Dynactin subunit 6 is a small component of dynactin, the complex that assists the motor protein dynein. Its binder here was a nanobody, numbered sequentially along the chain, as was the target.

Target sequence: MFSDRGSQIEGGVETVNGGSGLGESRVGKDVETVNGDITVGIGSQVNGGVHVRKPNFSVSLTASRKPRVIIGPNAVVNGPLQFEREVVMYVHRSARIGPVTGAEPSPFDTETAPAD

Starting nanobody: QVQLVESGGGSVQAGGSLRLSCAASGVISSINSMGWFRQAPGKQREFVAAINLGSGYTYYADSVKGRFTITRDNAKNTMYLQMDSLKPEDTAVYYCNAVVQTEDEPYKNYWGQGTQVTVSS

The site consisted mostly of target loops: one around Asn47, another from Asn78 to Pro80, and a stretch from Arg93 to Pro107. The nanobody's CDR2 faced the first two, while CDR3 and Asn32 of CDR1 faced the third. Every structure and binding outcome described here came from computation, not experiment. Each mutant was built on and compared with the working design, the best so far, and all mutations were in the nanobody.

The first mutant, Tyr59Gln with Asp104Leu, was predicted to diminish binding. In CDR2, Tyr59 had hydrogen-bonded to the target's Asn47 backbone and covered Gly48, Asn78, Gly79 and Pro80. Glutamine kept the bond but rested only on Gly79, while Leu104 in CDR3 gave up a faint contact with target Arg93. The lost coverage may have mattered.

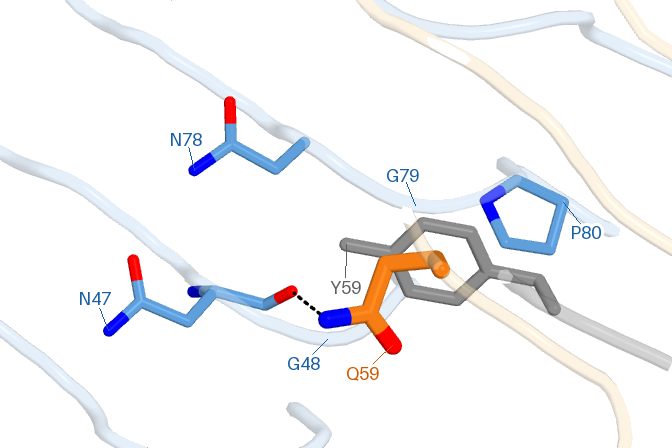
Tyr59Gln near Asn47, Gly79 and Pro80, with the old side chain gray, the new one orange and target residues blue. In every panel, a dashed line is a polar contact in that particular model; a bond that most other predictions lack is treated as absent in the text.

Tyr57Leu with Tyr59Ile was predicted to diminish binding sharply. Both CDR2 tyrosines had touched target Asn47, and neither aliphatic replacement could offer a side-chain hydrogen bond. No reliable complex emerged, so the new contacts were unknown.

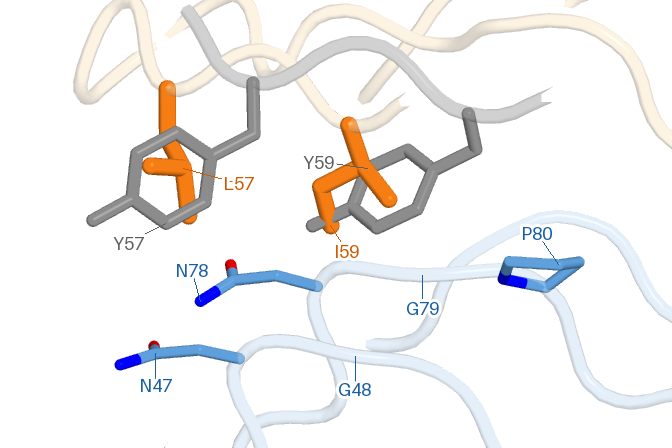
Tyr57Leu and Tyr59Ile beside target Asn47, Asn78 and Pro80.

Together, Tyr59Asn, Gln101Tyr and Asp104His were predicted to boost binding, and this mutant became the working design. Asn59 kept the bond to the target's Asn47 backbone and, unlike glutamine, stayed against Gly48 and Pro80, suggesting that a compact amide fitted well. In CDR3, Tyr101 preserved contact with target Arg96 and a bond to the Ile97 backbone, though not to Ala95. His104 only grazed Arg93. The binder's Ser55 and Tyr57 gained hydrogen bonds to Asn78 and Asn47, respectively. No single mutation could be credited.

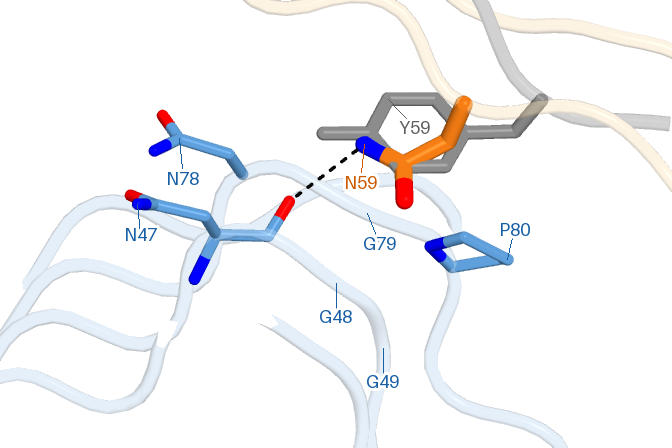
Tyr59Asn among target Asn47, Gly48, Gly79 and Pro80.

Diminished binding was predicted for Asn32Ile with Asn97Leu. The binder's Asn32 had lain against target Arg96 and bonded to the Ile97 backbone, which an isoleucine side chain cannot do. Leu97 in CDR3 made closer contact with target Pro99, apparently too little to compensate.

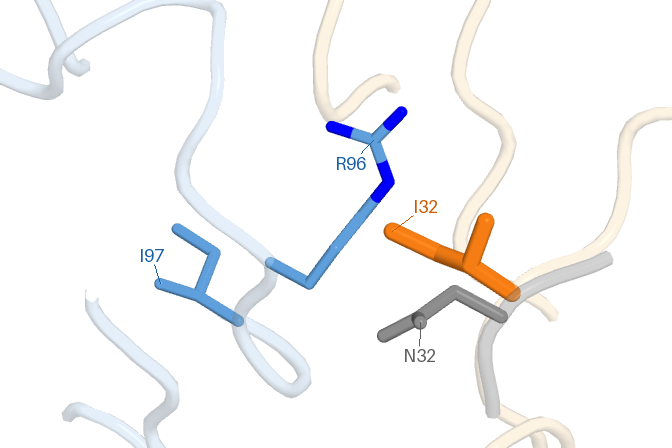
Asn32Ile next to target Arg96 and Ile97.

Tyr101Trp with Pro106Thr was also predicted to diminish binding. Tryptophan touched target Ile97 but lost the backbone bond and the Arg96 contact, perhaps because its larger ring sat differently. Thr106 in CDR3 abandoned the proline's contacts with target Arg93 and Pro107.

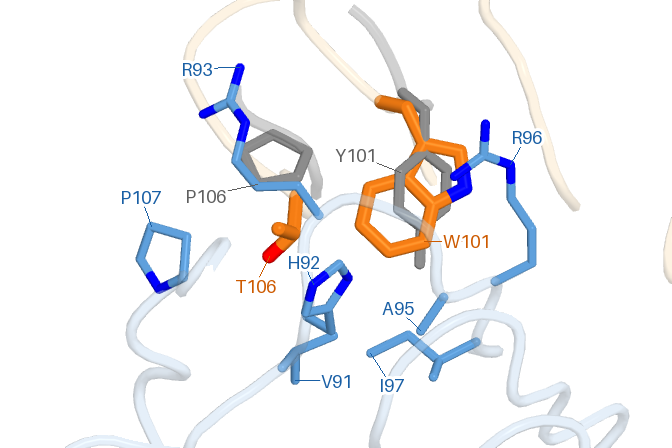
Tyr101Trp and Pro106Thr near target Arg93, Arg96, Ile97 and Pro107.

Combining Tyr57Ser with the reversion Asn59Tyr was predicted to diminish binding. Tyr59 recovered its original contacts, but Ser57 no longer reached target Asn47 or Asn78, and the binder's Ser55 lost its bond to Asn78. Serine was probably too short for this position.

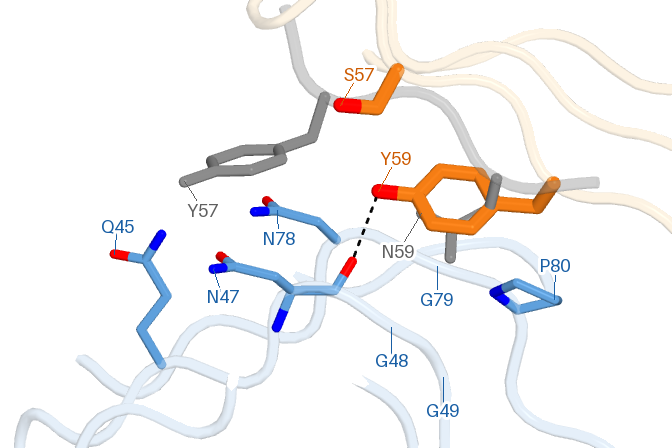
Tyr57Ser and Asn59Tyr facing target Asn47, Gly48 and Asn78.

For Tyr57Phe, Tyr101Arg and Pro106Leu, the prediction was greatly diminished binding, and the nanobody shifted on the target. Phe57 still met target Asn47 and Asn78 but had no hydroxyl to bond with. Arg101 left target Arg96 and Ile97 for the Arg93 backbone, and Leu106 retained only Pro107. A positive charge beside the target's arginines may have been unfavorable.

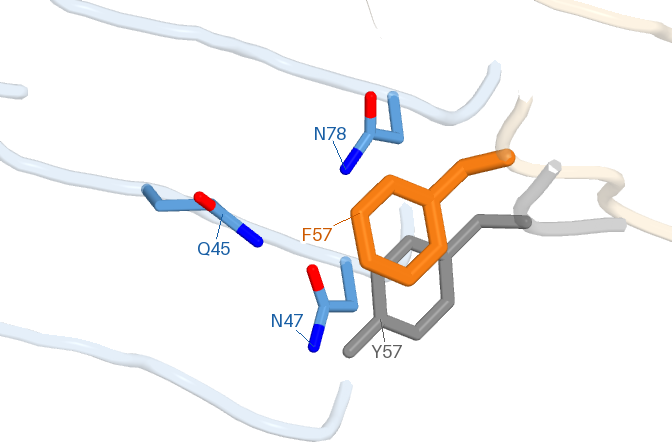
Tyr57Phe alongside target Asn47 and Asn78.

Asn52Ser with Pro106Glu was predicted to boost binding, and both were carried into the working design. Ser52 in CDR2 bonded to and lay against target Asn78, just as asparagine had. Glu106 itself only brushed Arg93, but the binder's neighboring Glu105 now rested on Arg93 and formed a salt bridge with Arg96. Replacing the rigid proline may have let the loop present its negative charge better.

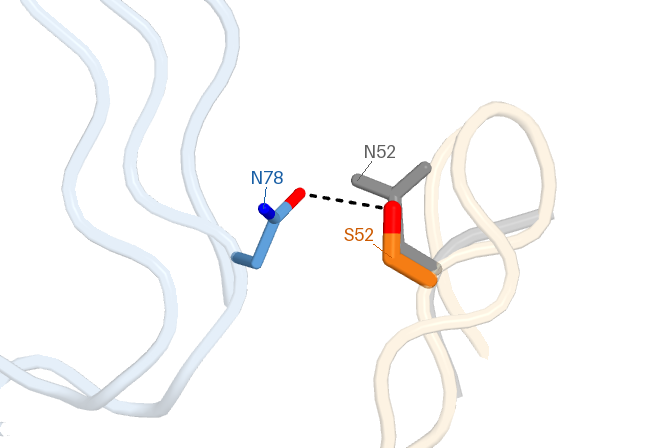
Asn52Ser beside target Asn78.

Ser52Ala with Tyr57Leu left predicted binding essentially unchanged, and neither was kept. Ala52 lost the hydrogen bond to target Asn78 and Leu57 the one to Asn47, yet both maintained their packing. Filling the space seemed to count for more here than those bonds.

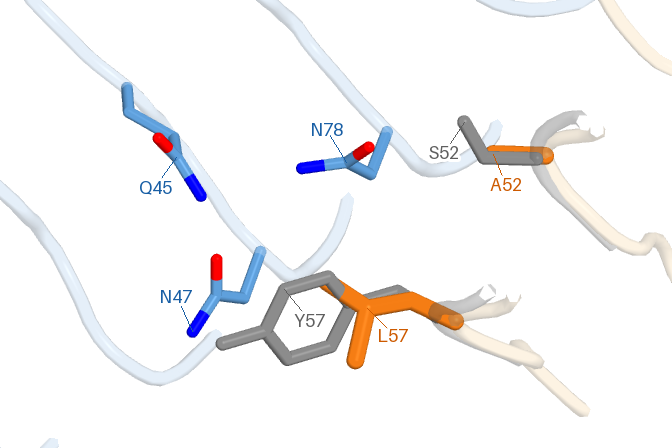
Ser52Ala and Tyr57Leu against target Asn47 and Asn78.

Asn97Arg with Tyr107Val was predicted to diminish binding severely. The binder's Asn97 had only skimmed target Pro99, whereas Tyr107 in CDR3 had nestled against Ile97, Val100 and Pro105 and bonded to the Val100 backbone. Valine probably could not span that patch, although the complex was too uncertain to show it.

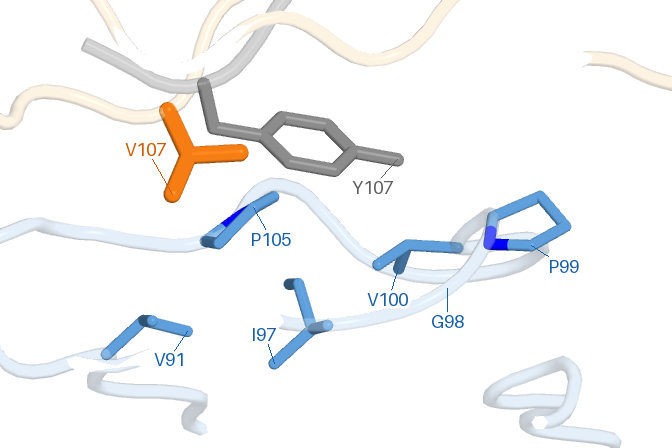
Tyr107Val near target Ile97, Val100 and Pro105.

Pairing Tyr57Leu with Tyr101Ile was predicted to diminish binding. Leu57 packed as it had when tolerated earlier, which pointed toward Ile101, now out of steady contact with the target. The binder's Tyr107 also slipped off Val100, and Glu105 switched its salt bridge from Arg96 to Arg93, suggesting that Tyr101 had helped position CDR3.

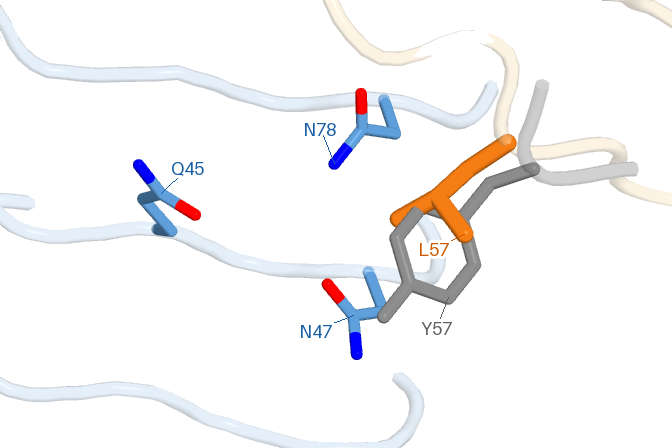
Tyr57Leu by target Asn47 and Asn78.

A steep drop in binding was predicted for Ser33Gly with Tyr101Asn, and no dependable complex was obtained. Ser33 in CDR1 had lightly touched target Gly98 and Pro99. Glycine may have loosened that loop, while asparagine may have been too short to reach the target as Tyr101 had.

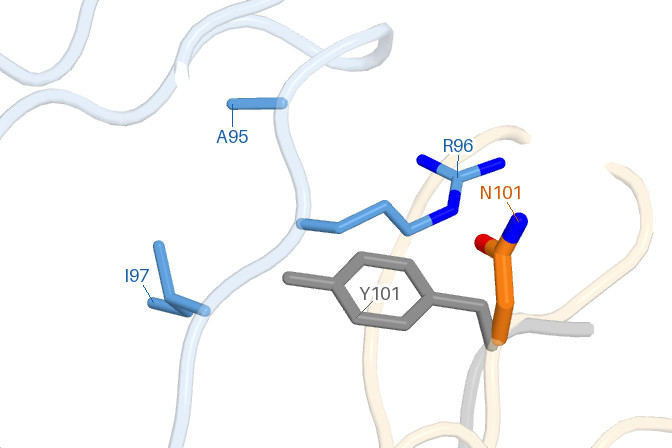
Tyr101Asn, laid onto the earlier design's pose, near target Arg96 and Ile97.

Ser33Arg, Val99Arg and Tyr107Arg were together predicted to diminish binding drastically. The binder's Val99 in CDR3 had sat against target Gly98 and Pro99, with Ser33 close by. Long, charged side chains plausibly crowded this largely nonpolar stretch, but the placement was too doubtful to interpret.

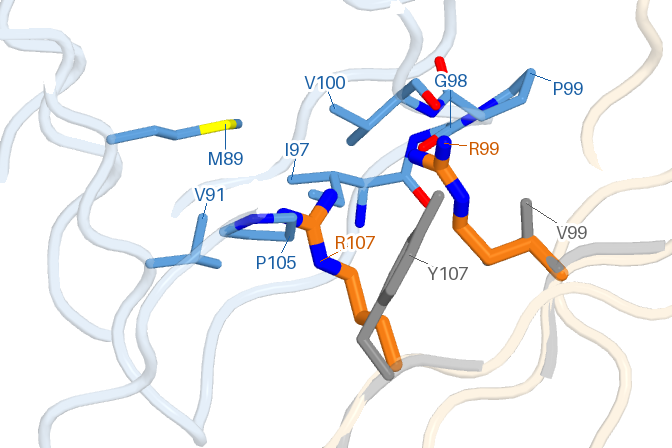
Val99Arg and Tyr107Arg, laid onto the earlier design's pose, along target Ile97 to Val100 and Pro105.

Tyr57His with Tyr107Asp was likewise predicted to diminish binding greatly, with no trustworthy pose. Histidine replaced the ring that had met target Asn47 and Asn78. Aspartate, small and charged, seemed a poor match for the hydrophobic patch that Tyr107 had covered.

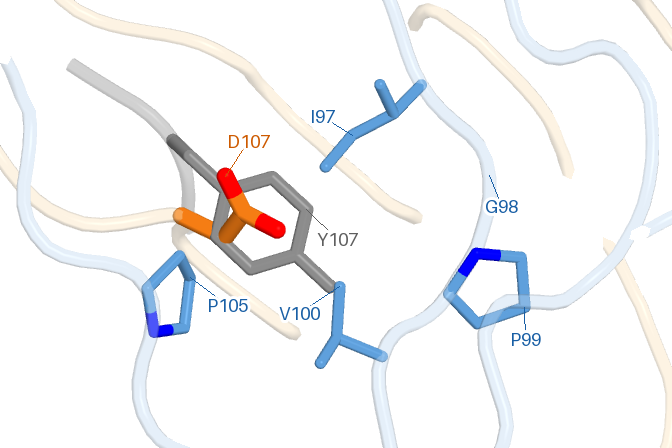
Tyr107Asp, laid onto the earlier design's pose, near target Ile97, Val100 and Pro105.

The mutant carrying Ser55Leu, Tyr101Phe and Tyr107Arg was predicted to diminish binding. Leu55 in CDR2 traded the bond to target Asn78 for a glancing contact with Gln45. Phe101 stayed on Arg96 but, lacking a hydroxyl, lost the Ile97 backbone bond. Arg107 touched only Ile97, and the binder's Glu105 lost its salt bridge. Any of these losses could have contributed.

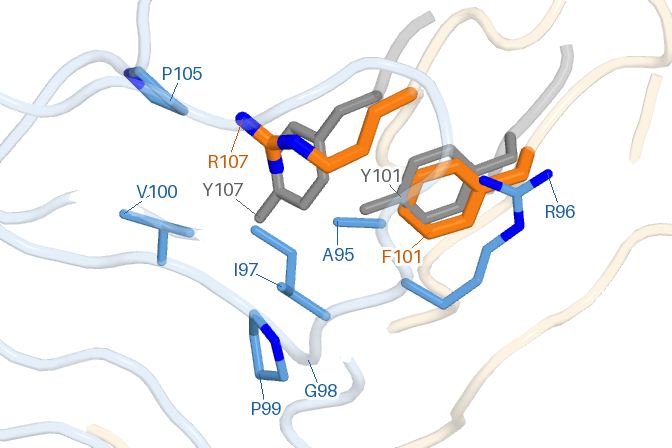
Tyr101Phe and Tyr107Arg near target Arg96, Ile97 and Val100.

A boost in binding was predicted for Lys108Arg with Asn109Gln, at the end of CDR3, and both joined the working design. Neither lysine nor arginine held steady contact with the target. Asn109 had hardly reached target Pro99 and Val100, but glutamine, one carbon longer, leaned on Pro99 and bonded to the Val100 backbone. The binder's Tyr107 added a bond to the Gly98 backbone. The extra reach was a likely explanation, though untested alone.

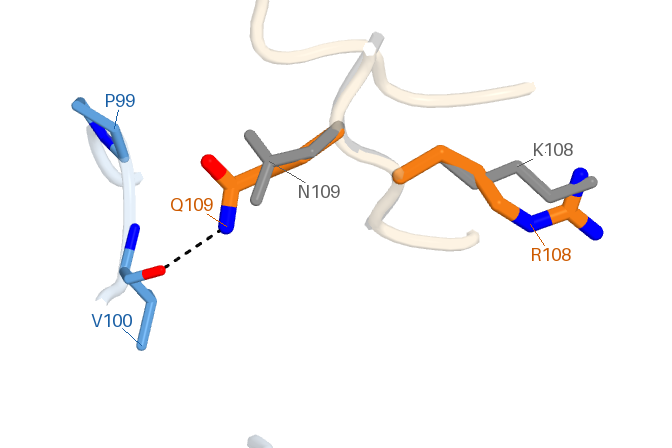
Lys108Arg and Asn109Gln near target Pro99 and Val100.

Tyr57Ser with Glu105Tyr was predicted to diminish binding. Ser57 touched target Asn78 but lost Asn47, and the uncharged Tyr105 merely grazed Arg93 and Arg96, forfeiting the salt bridge. The binder's Asn32 and Ser52 also lost their hydrogen bonds, so the disturbance extended beyond the mutated positions.

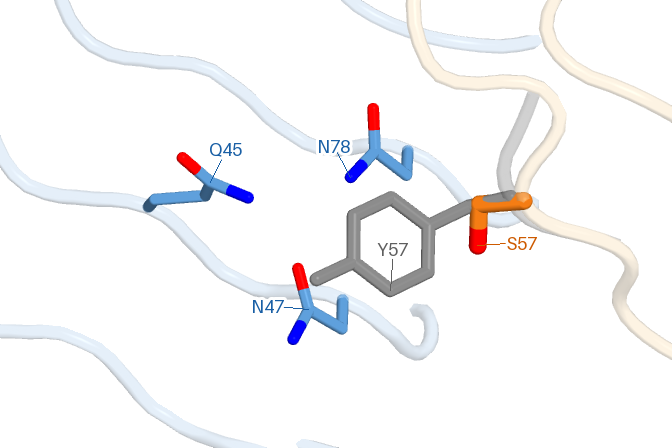
Tyr57Ser near target Asn47 and Asn78.

Val99Thr with Tyr107Ile was predicted to diminish binding. The more polar Thr99 kept target Gly98 but lost Pro99. Ile107 retained Ile97 and Pro105 but lost Val100 and the backbone bonds, suggesting that hydrophobicity alone was insufficient. The binder's Glu106 gained a salt bridge to Arg93 as Glu105 lost its own to Arg96.

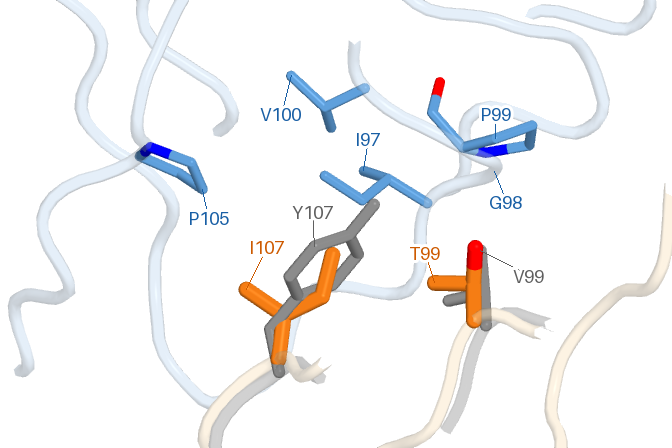
Val99Thr and Tyr107Ile along target Ile97 to Val100 and Pro105.

The best design overall carried Asn52Ser, Tyr59Asn, Gln101Tyr, Asp104His, Pro106Glu, Lys108Arg and Asn109Gln. It was predicted to bind far better than the starting nanobody, with a confidently modelled interface.

Final nanobody: QVQLVESGGGSVQAGGSLRLSCAASGVISSINSMGWFRQAPGKQREFVAAISLGSGYTNYADSVKGRFTITRDNAKNTMYLQMDSLKPEDTAVYYCNAVVYTEHEEYRQYWGQGTQVTVSS

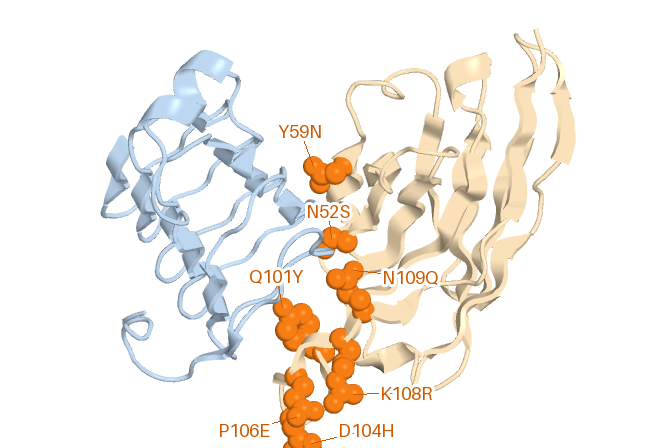
The final complex, with the target pale blue, the nanobody pale orange and side chains that differ from the start as orange spheres.

Because mutations always came in groups, the preferences at individual positions remained inferences. Above all, the predictions favored side chains that could both cover the target's Ile97 to Val100 stretch and hydrogen-bond to its backbone: the binder's Tyr101, Tyr107 and Gln109, supported by the amide of Asn32 and the nonpolar Val99. Every mutant that replaced Tyr101 or Tyr107 fared worse. Acidic Glu105 suited the target's Arg93 and Arg96.

In CDR2, the predictions favored a compact amide at 59 for the target's Asn47 backbone, small residues at 52 and 55 beside Asn78, and enough bulk at 57 to meet both asparagines, with tyrosine or leucine serving. The framework's Phe37 and Phe47, never varied, rested against target Pro99 and Pro80, respectively. The changes to avoid, on these predictions, were shrinking position 57 to serine, stripping hydrogen-bonding groups from 32, 101 or 107, and placing arginine against the target's basic and nonpolar stretch from Arg93 to Val100.